Engineer: The target is a phage head-tail adapter protein: MDALDVKMLNQTPVDDTSHDDEIDMLIPKYLKLAEEYCNQTFDIKHLPTGVEKFIAECIKYSANGNISSRSMGTVSYTFVTEMPEATYNHLKPFRKLRWSGYHV

The starting nanobody, numbered sequentially, is: EVQLVESGGRLVRTGGSLRLSCAASGFTFSDNPMGWFRQAPGKEREVVAAISSHGGFPTHASFVKGRFTISRDNAKNTVYLQMNSLKPEDTAVYYCAALIGRRGGGVSSWDYWGQGTQVTVSS

The two are predicted to dock like this:
Amino acid sequence: MDALDVKMLNQTPVDDTSHDDEIDMLIPKYLKLAEEYCNQTFDIKHLPTGVEKFIAECIKYSANGNISSRSMGTVSYTFVTEMPEATYNHLKPFRKLRWSGYHV
Amino acid sequence: EVQLVESGGRLVRTGGSLRLSCAASGFTFSDNPMGWFRQAPGKEREVVAAISSHGGFPTHASFVKGRFTISRDNAKNTVYLQMNSLKPEDTAVYYCAALIGRRGGGVSSWDYWGQGTQVTVSS
């Protein structure tokens, strides 16, 4: 998974490459968030579609969440962890429960 | 050896429609993103559309404005560009491209190219 995959999933115009490096830096951070939520690890080369959709939606929210910013100037990307429940719904099929309350 | 062969370019009238095809061989087609690019006379080559290998997620350049649709058929190792509401400014050589080992949507990121097919849109 890389910046092109994220742009495809988010329907970002393909000719906008100005943030590809920022997107690529965020992918492993949101993969880690997905692994924590699901209580399992994933292979970044063979991600389930729901995990990819989760990462792409998180990165969409990382773009400061302001639609008017695209017409007013610079878009920036920041790692944020507060996401709508609908974004987490992509992960629910992959969630594994641990009873002892300890996480790896 | 990677080979990409475009077809379907021709002369059409303004407002017309055209479907371009690209037959791919020499790599695992279903594992790789595919794209369409164009180059008008006196201009730099520009991306028109790209499509993911998995799930068929298409994206288009901003100038397309819903007129063009990229699609793929992994059983036939073929990528398509459906072009509707054609304008004279769409006159260009259209190229099929494959992204095998690199990220990004810019022209320099794409590894393999077809020979191109000429599309001409008359007034």
């Amino acid at each position: 998974m890389d910046a092109l995959d994220v742009k495809m999933l988010n329907q970002t115009p393909v000719d906008d490459t100005s943030h590809d490096d920022e997107i690529d830096m965020l992918i492993p951070k949101y993969l880690k968030l997905a692994e924590e939520y699901c209580n399992q690890t994933f292979d970044i080369k063979h991600l389930p579609t729901g995990v990819e959709k989760f990462i792409a939606e998180c990165i969409k929210y990382s773009a400061n969440g302001n639609i008017s910013s695209r017409s007013m100037g610079t878009v920036s990307y920041t790692f944020v962890t507060e996401m709508p429940e609908a974004t987490y719904n992509h992960l629910k099929p992959f969630r594994k429960l641990r009873w002892s309350g300890y996480h790896v | 050896e990677v080979q990409l062969v475009e077809s379907g370019g021709r002369l059409v009238r303004t407002g017309g429609s055209l479907r371009l095809s690209c037959a791919a061989s020499g790599f695992t087609f279903s594992d790789n993103p595919m794209g369409w690019f164009r180059q008008a006379p006196g201009k730099e080559r520009e991306v028109v559309a790209a499509i993911s290998s998995h799930g068929g997620f298409p994206t288009h350049a901003s100038f397309v404005k819903g007129r063009f649709t990229i699609s793929r058929d992994n059983a036939k190792n073929t990528v398509y560009l459906q072009m509707n509401s054609l304008k004279p400014e769409d006159t260009a050589v259209y190229y099929c491209a494959a992204l095998i080992g690199r990220r990004g949507g810019g022209v320099s990121s794409w590894d393999y190219w077809g020979q191109g097919t000429q599309v001409t849109v008359s007034s």

Analyst: All structures and binding outcomes here are computational predictions, not measurements.

Engineer: What do the binder replacements p.Phe57Trp, p.Pro58Phe and p.Gly106Arg do?

Analyst: Predicted affinity rises, making this the running best. In CDR2, Trp57 keeps the contacts with target Met8 and Leu9, and its larger ring also reaches Thr49 and Lys53. Phe58 grazes target Met8, while Arg106 in CDR3 meets target Thr17. Binder Thr59 loses a hydrogen bond to target Val14. Broader packing may outweigh that loss, though no single replacement can be credited.

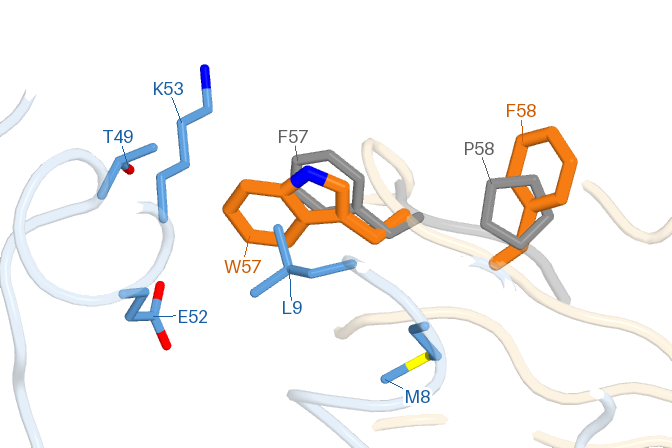
Replacements p.Phe57Trp and p.Pro58Phe near target Met8, Leu9 and Lys53, with old side chains gray, new ones orange and target residues blue. Throughout, dashed lines are the polar contacts of just the one model drawn; the description keeps to bonds found in a majority of the models.

Engineer: What about p.Thr59Leu, p.Arg102Lys and p.Arg106Tyr?

Analyst: Predicted affinity falls sharply, and the variant cannot be placed reliably. Thr59 had nestled against target Met8 and Val14 and hydrogen-bonded to the Thr12 backbone. Leucine lacks that hydroxyl, which may contribute.

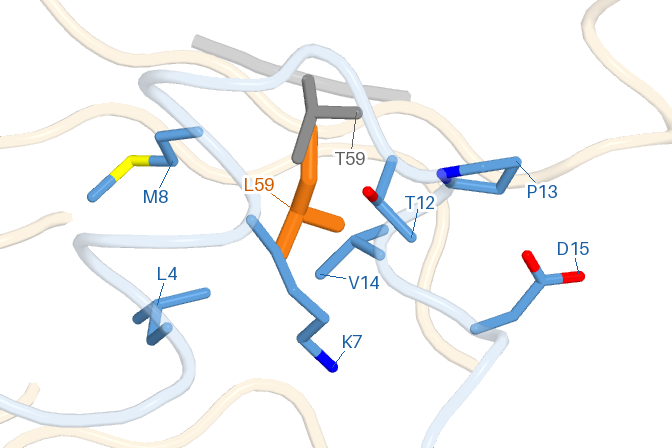
Replacement p.Thr59Leu, overlaid on the earlier pose near target Met8, Thr12 and Val14.

Engineer: And p.Trp57Phe, p.Phe58Pro and p.Leu99Gln?

Analyst: This variant is predicted to bind far more weakly. Of tryptophan's four target partners, Phe57 keeps only Leu9. Pro58 makes no stable contact, and Gln99 only brushes target Asp2 and Leu4. Lost packing may matter, although Thr59 regains its bond to target Val14.

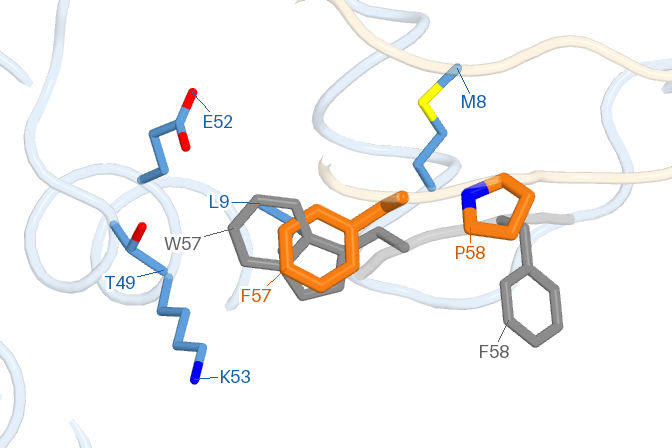
Replacements p.Trp57Phe and p.Phe58Pro near target Met8, Leu9 and Lys53.

Engineer: How do p.Thr59Glu and p.Arg106Gln fare?

Analyst: Predicted affinity is much lower, with no dependable pose. Glutamate's charge may suit the hydrophobic target Met8 and Val14 poorly, but the arginine that lay against target Thr17 is gone too.

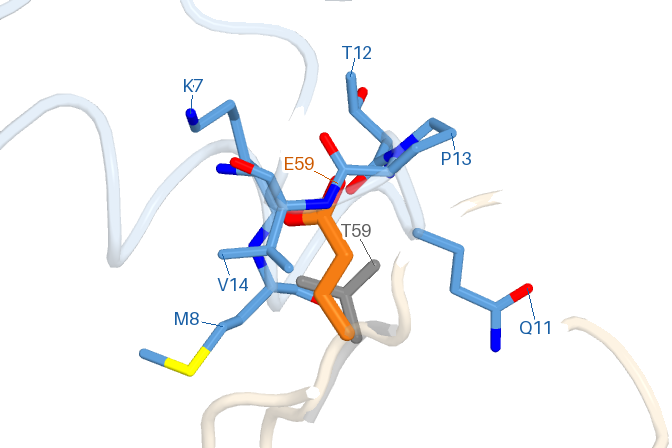
Replacement p.Thr59Glu, overlaid on the earlier pose near target Met8, Thr12 and Val14.

Engineer: What comes of p.Ile100Val and p.Gly101Glu?

Analyst: The design is predicted to bind more tightly and becomes the running best. Neither CDR3 position touches the target consistently, before or after, so their contacts do not explain the gain.

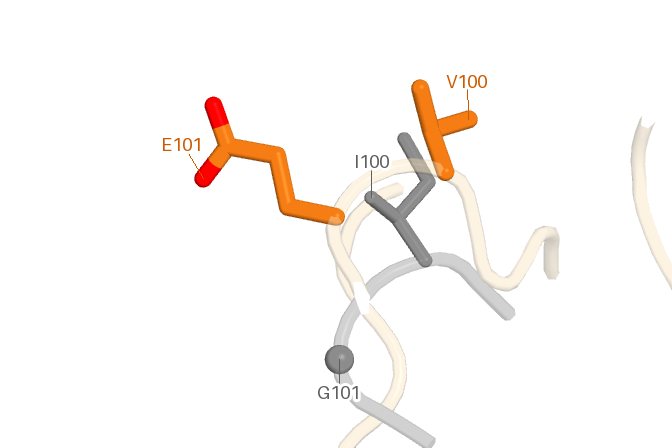
Replacements p.Ile100Val and p.Gly101Glu, with no target residue close enough to draw.

Engineer: Next, p.Ala50Trp and p.Ile51Asp?

Analyst: Predicted affinity drops steeply, and no clear pose emerges. Both CDR2 residues had lightly touched target Met8, with Ala50 also skimming target Leu4 and Val14. Tryptophan may crowd this patch, or aspartate may unsettle the binder's own packing.

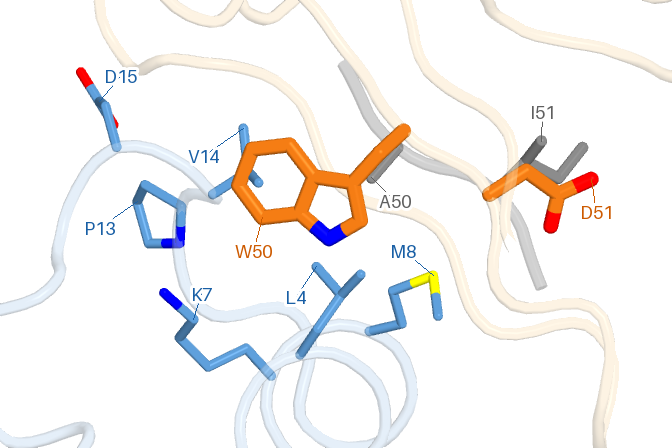
Replacements p.Ala50Trp and p.Ile51Asp, overlaid on the earlier pose near target Leu4, Met8 and Val14.

Engineer: What happens with p.Gly105Arg and p.Val107Ala?

Analyst: The variant is predicted to bind much more weakly, and its placement is uncertain. In CDR3, Gly105 had grazed target Asp20 and Val107 had rested on target Leu4. Arginine might complement that aspartate's charge, but perhaps its bulk does not fit.

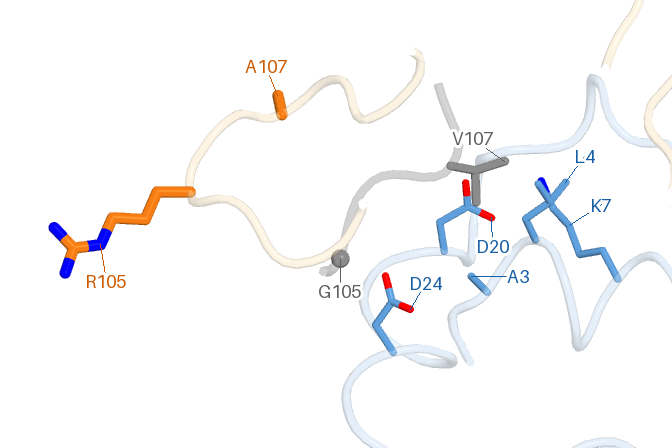
Replacements p.Gly105Arg and p.Val107Ala, overlaid on the earlier pose near target Leu4 and Asp20.

Engineer: And the round with p.Trp57Glu, p.Arg102His and p.Val107His?

Analyst: Predicted affinity is far lower, without a reliable pose. In the running best, Arg102 forms salt bridges with target Asp2 and Asp5, which a shorter, mostly neutral histidine probably cannot keep. Glu57 also removes the ring covering target Met8 and Leu9.

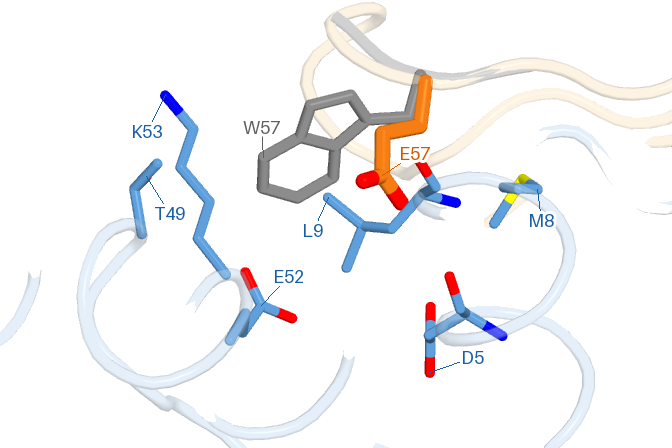
Replacement p.Trp57Glu, overlaid on the earlier pose near target Met8, Leu9 and Glu52.

Engineer: How about p.Trp57Tyr, p.Val100Leu and p.Val107Ala?

Analyst: Predicted affinity is about unchanged, so the running best stays. Tyr57 still covers target Met8 and Leu9 and hydrogen-bonds to Lys53. Leu100 makes no lasting contact, and Ala107 gives up target Leu4 to brush Asp24. Alanine's being tolerated here points toward Arg105 in the earlier loss.

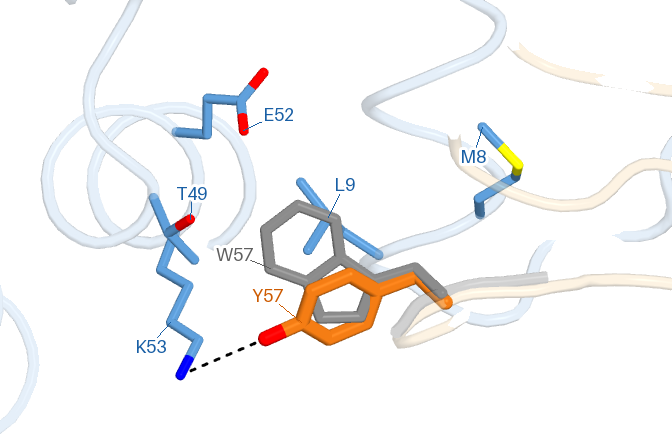
Replacement p.Trp57Tyr near target Met8, Leu9 and Lys53.

Engineer: What do p.Trp57Phe, p.Phe58Ala and p.Gly105Pro give?

Analyst: Predicted affinity holds roughly level, and none is kept. Phe57 now reaches target Met8, Leu9 and Lys53, while Pro105 has no stable partner. The Ala58 backbone hydrogen-bonds to target Gln11, and Thr59 regains its bond to target Val14. Phenylalanine can evidently serve at 57, so its companions probably mattered in round three.

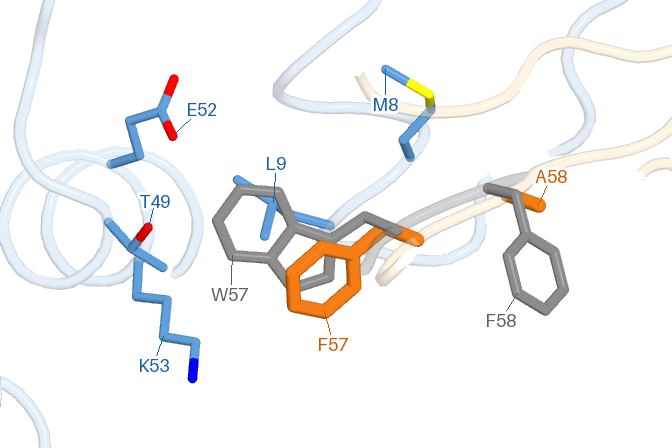
Replacements p.Trp57Phe and p.Phe58Ala near target Met8, Leu9 and Lys53.

Engineer: Then p.Pro33Arg, p.Ile51Ser and p.Gly105Leu?

Analyst: Predicted affinity falls a long way. Yet Arg33 in CDR1 gains salt bridges to target Asp2 and Asp5, and Arg106 gains one to target Asp24. These contacts do not explain the loss; removing proline or isoleucine may disturb the binder's shape.

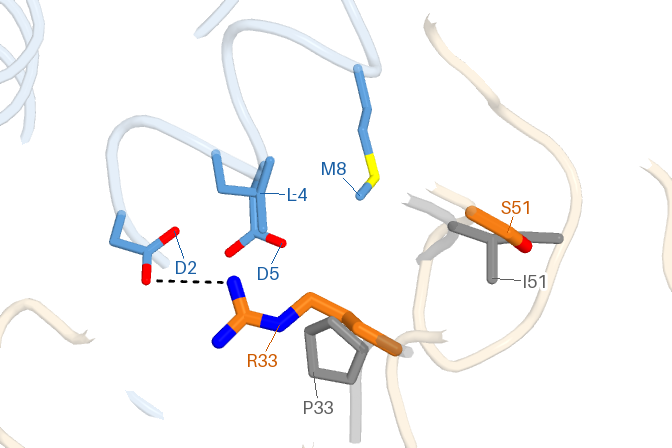
Replacements p.Pro33Arg and p.Ile51Ser near target Asp2, Leu4, Asp5 and Met8.

Engineer: What follows from p.Phe58Pro, p.Arg106Gly and p.Ser108Glu?

Analyst: This one is predicted to bind more weakly. Position 58 still only skims the target, and neither 106 nor 108 holds a steady contact in either design. The cause is unclear, although both rounds restoring Pro58 lose ground.

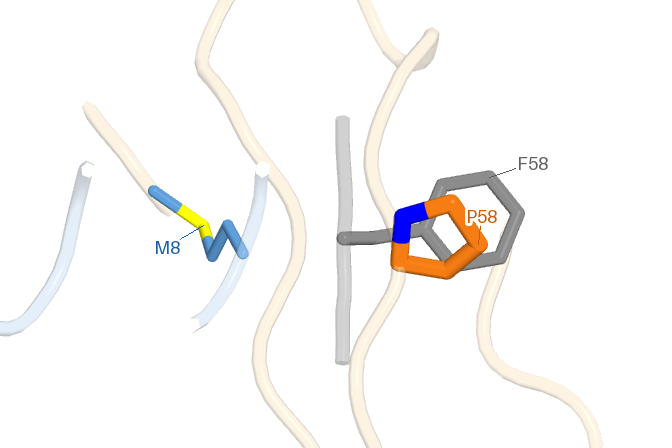
Replacement p.Phe58Pro near target Met8.

Engineer: And p.Ser52Trp with p.Arg102Met?

Analyst: Predicted affinity plunges, leaving no trustworthy pose. Little Ser52 had sat against target Met8, where tryptophan may not fit, and uncharged methionine cannot form the salt bridges to target Asp2 and Asp5.

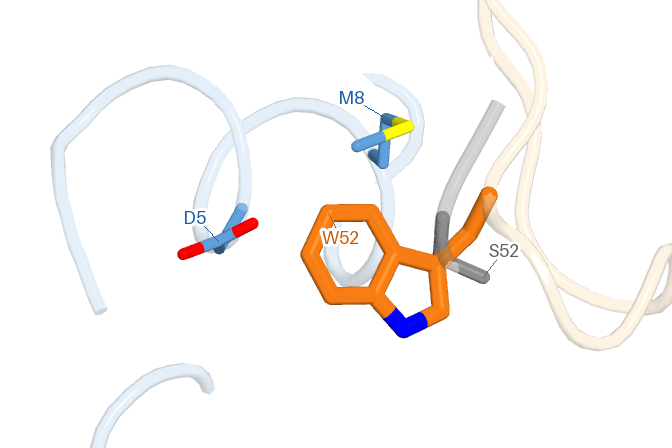
Replacement p.Ser52Trp near target Asp5 and Met8.

Engineer: What about p.Ala50Met, p.Ser52Ile and p.Trp57Tyr?

Analyst: The variant is predicted to bind far more weakly, with its pose unresolved. Tyr57 was tolerated earlier, so crowding of target Met8 by the enlarged binder residues 50 and 52 seems likelier.

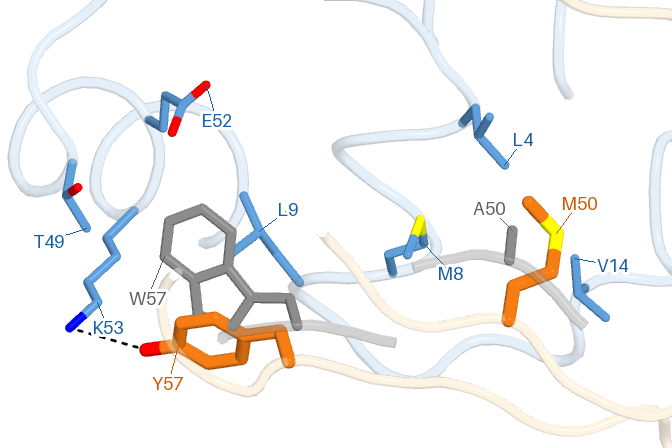
Replacements p.Trp57Tyr and p.Ala50Met near target Leu4, Met8 and Leu9.

Engineer: How do p.Thr59Glu, p.Arg102His and p.Gly105Tyr compare?

Analyst: Predicted affinity is again much lower, with no convincing placement. The threonine bonded to target Thr12 and the arginine paired with target Asp2 and Asp5 are both gone, and a bulky ring arrives near target Asp20. Any could contribute.

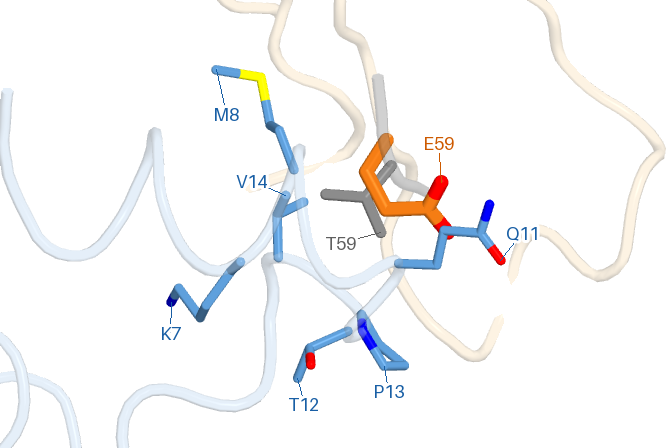
Replacement p.Thr59Glu near target Met8, Thr12 and Val14.

Engineer: And p.Asn32Tyr, p.Leu99Asn and p.Gly105Ser?

Analyst: Predicted affinity is higher, and all three join the running best. Where glycine merely grazed target Asp20, Ser105 hydrogen-bonds to it and leans on target Leu4, which binder Pro33 also regains. Tyr32 has no stable contact and Asn99 only brushes that leucine, so serine's small polar side chain is a plausible, unisolated cause.

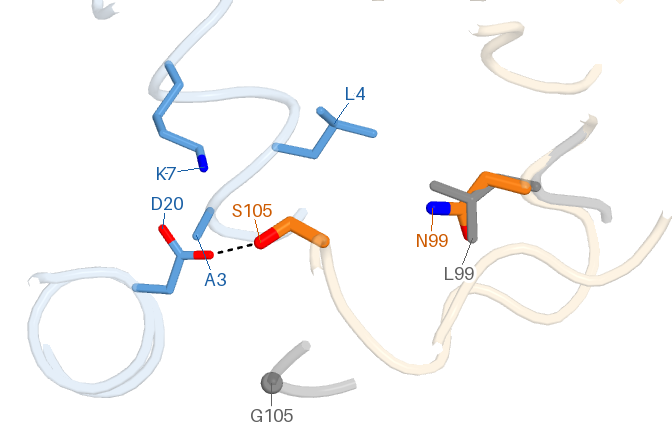
Replacements p.Gly105Ser and p.Leu99Asn near target Leu4 and Asp20, with the old binder overlaid on the new pose.

Engineer: Which design is best overall?

Analyst: The one combining rounds one, five and sixteen: EVQLVESGGRLVRTGGSLRLSCAASGFTFSDYPMGWFRQAPGKEREVVAAISSHGGWFTHASFVKGRFTISRDNAKNTVYLQMNSLKPEDTAVYYCAANVERRGSRVSSWDYWGQGTQVTVSS

It is predicted to bind far more tightly than the starting nanobody, with moderate confidence in the modelled interface.

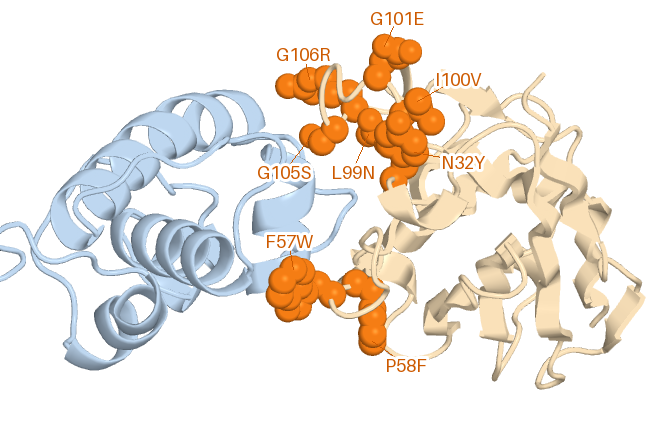
The final complex, target pale blue and binder pale orange, with side chains that differ from the start as orange spheres.

Engineer: What does this target want from a binder?

Analyst: The predictions favor an aromatic ring at binder position 57 over target Met8 and Leu9, small residues at 50 and 52, and threonine at 59 bonding to the target's Thr12 backbone. In CDR3, they favor arginine at 102 for target Asp2 and Asp5, and serine at 105 for target Asp20. Binder Pro33 and Trp110 cover target Leu4, while framework positions 47 and 60 to 62 hold the target's Pro13 to Asp15 loop.

They disfavor bulk at 50, 52 and 105, polar replacements for Ile51, leucine or glutamate at 59, and losing Arg102. Because replacements always came in groups, each preference remains an inference.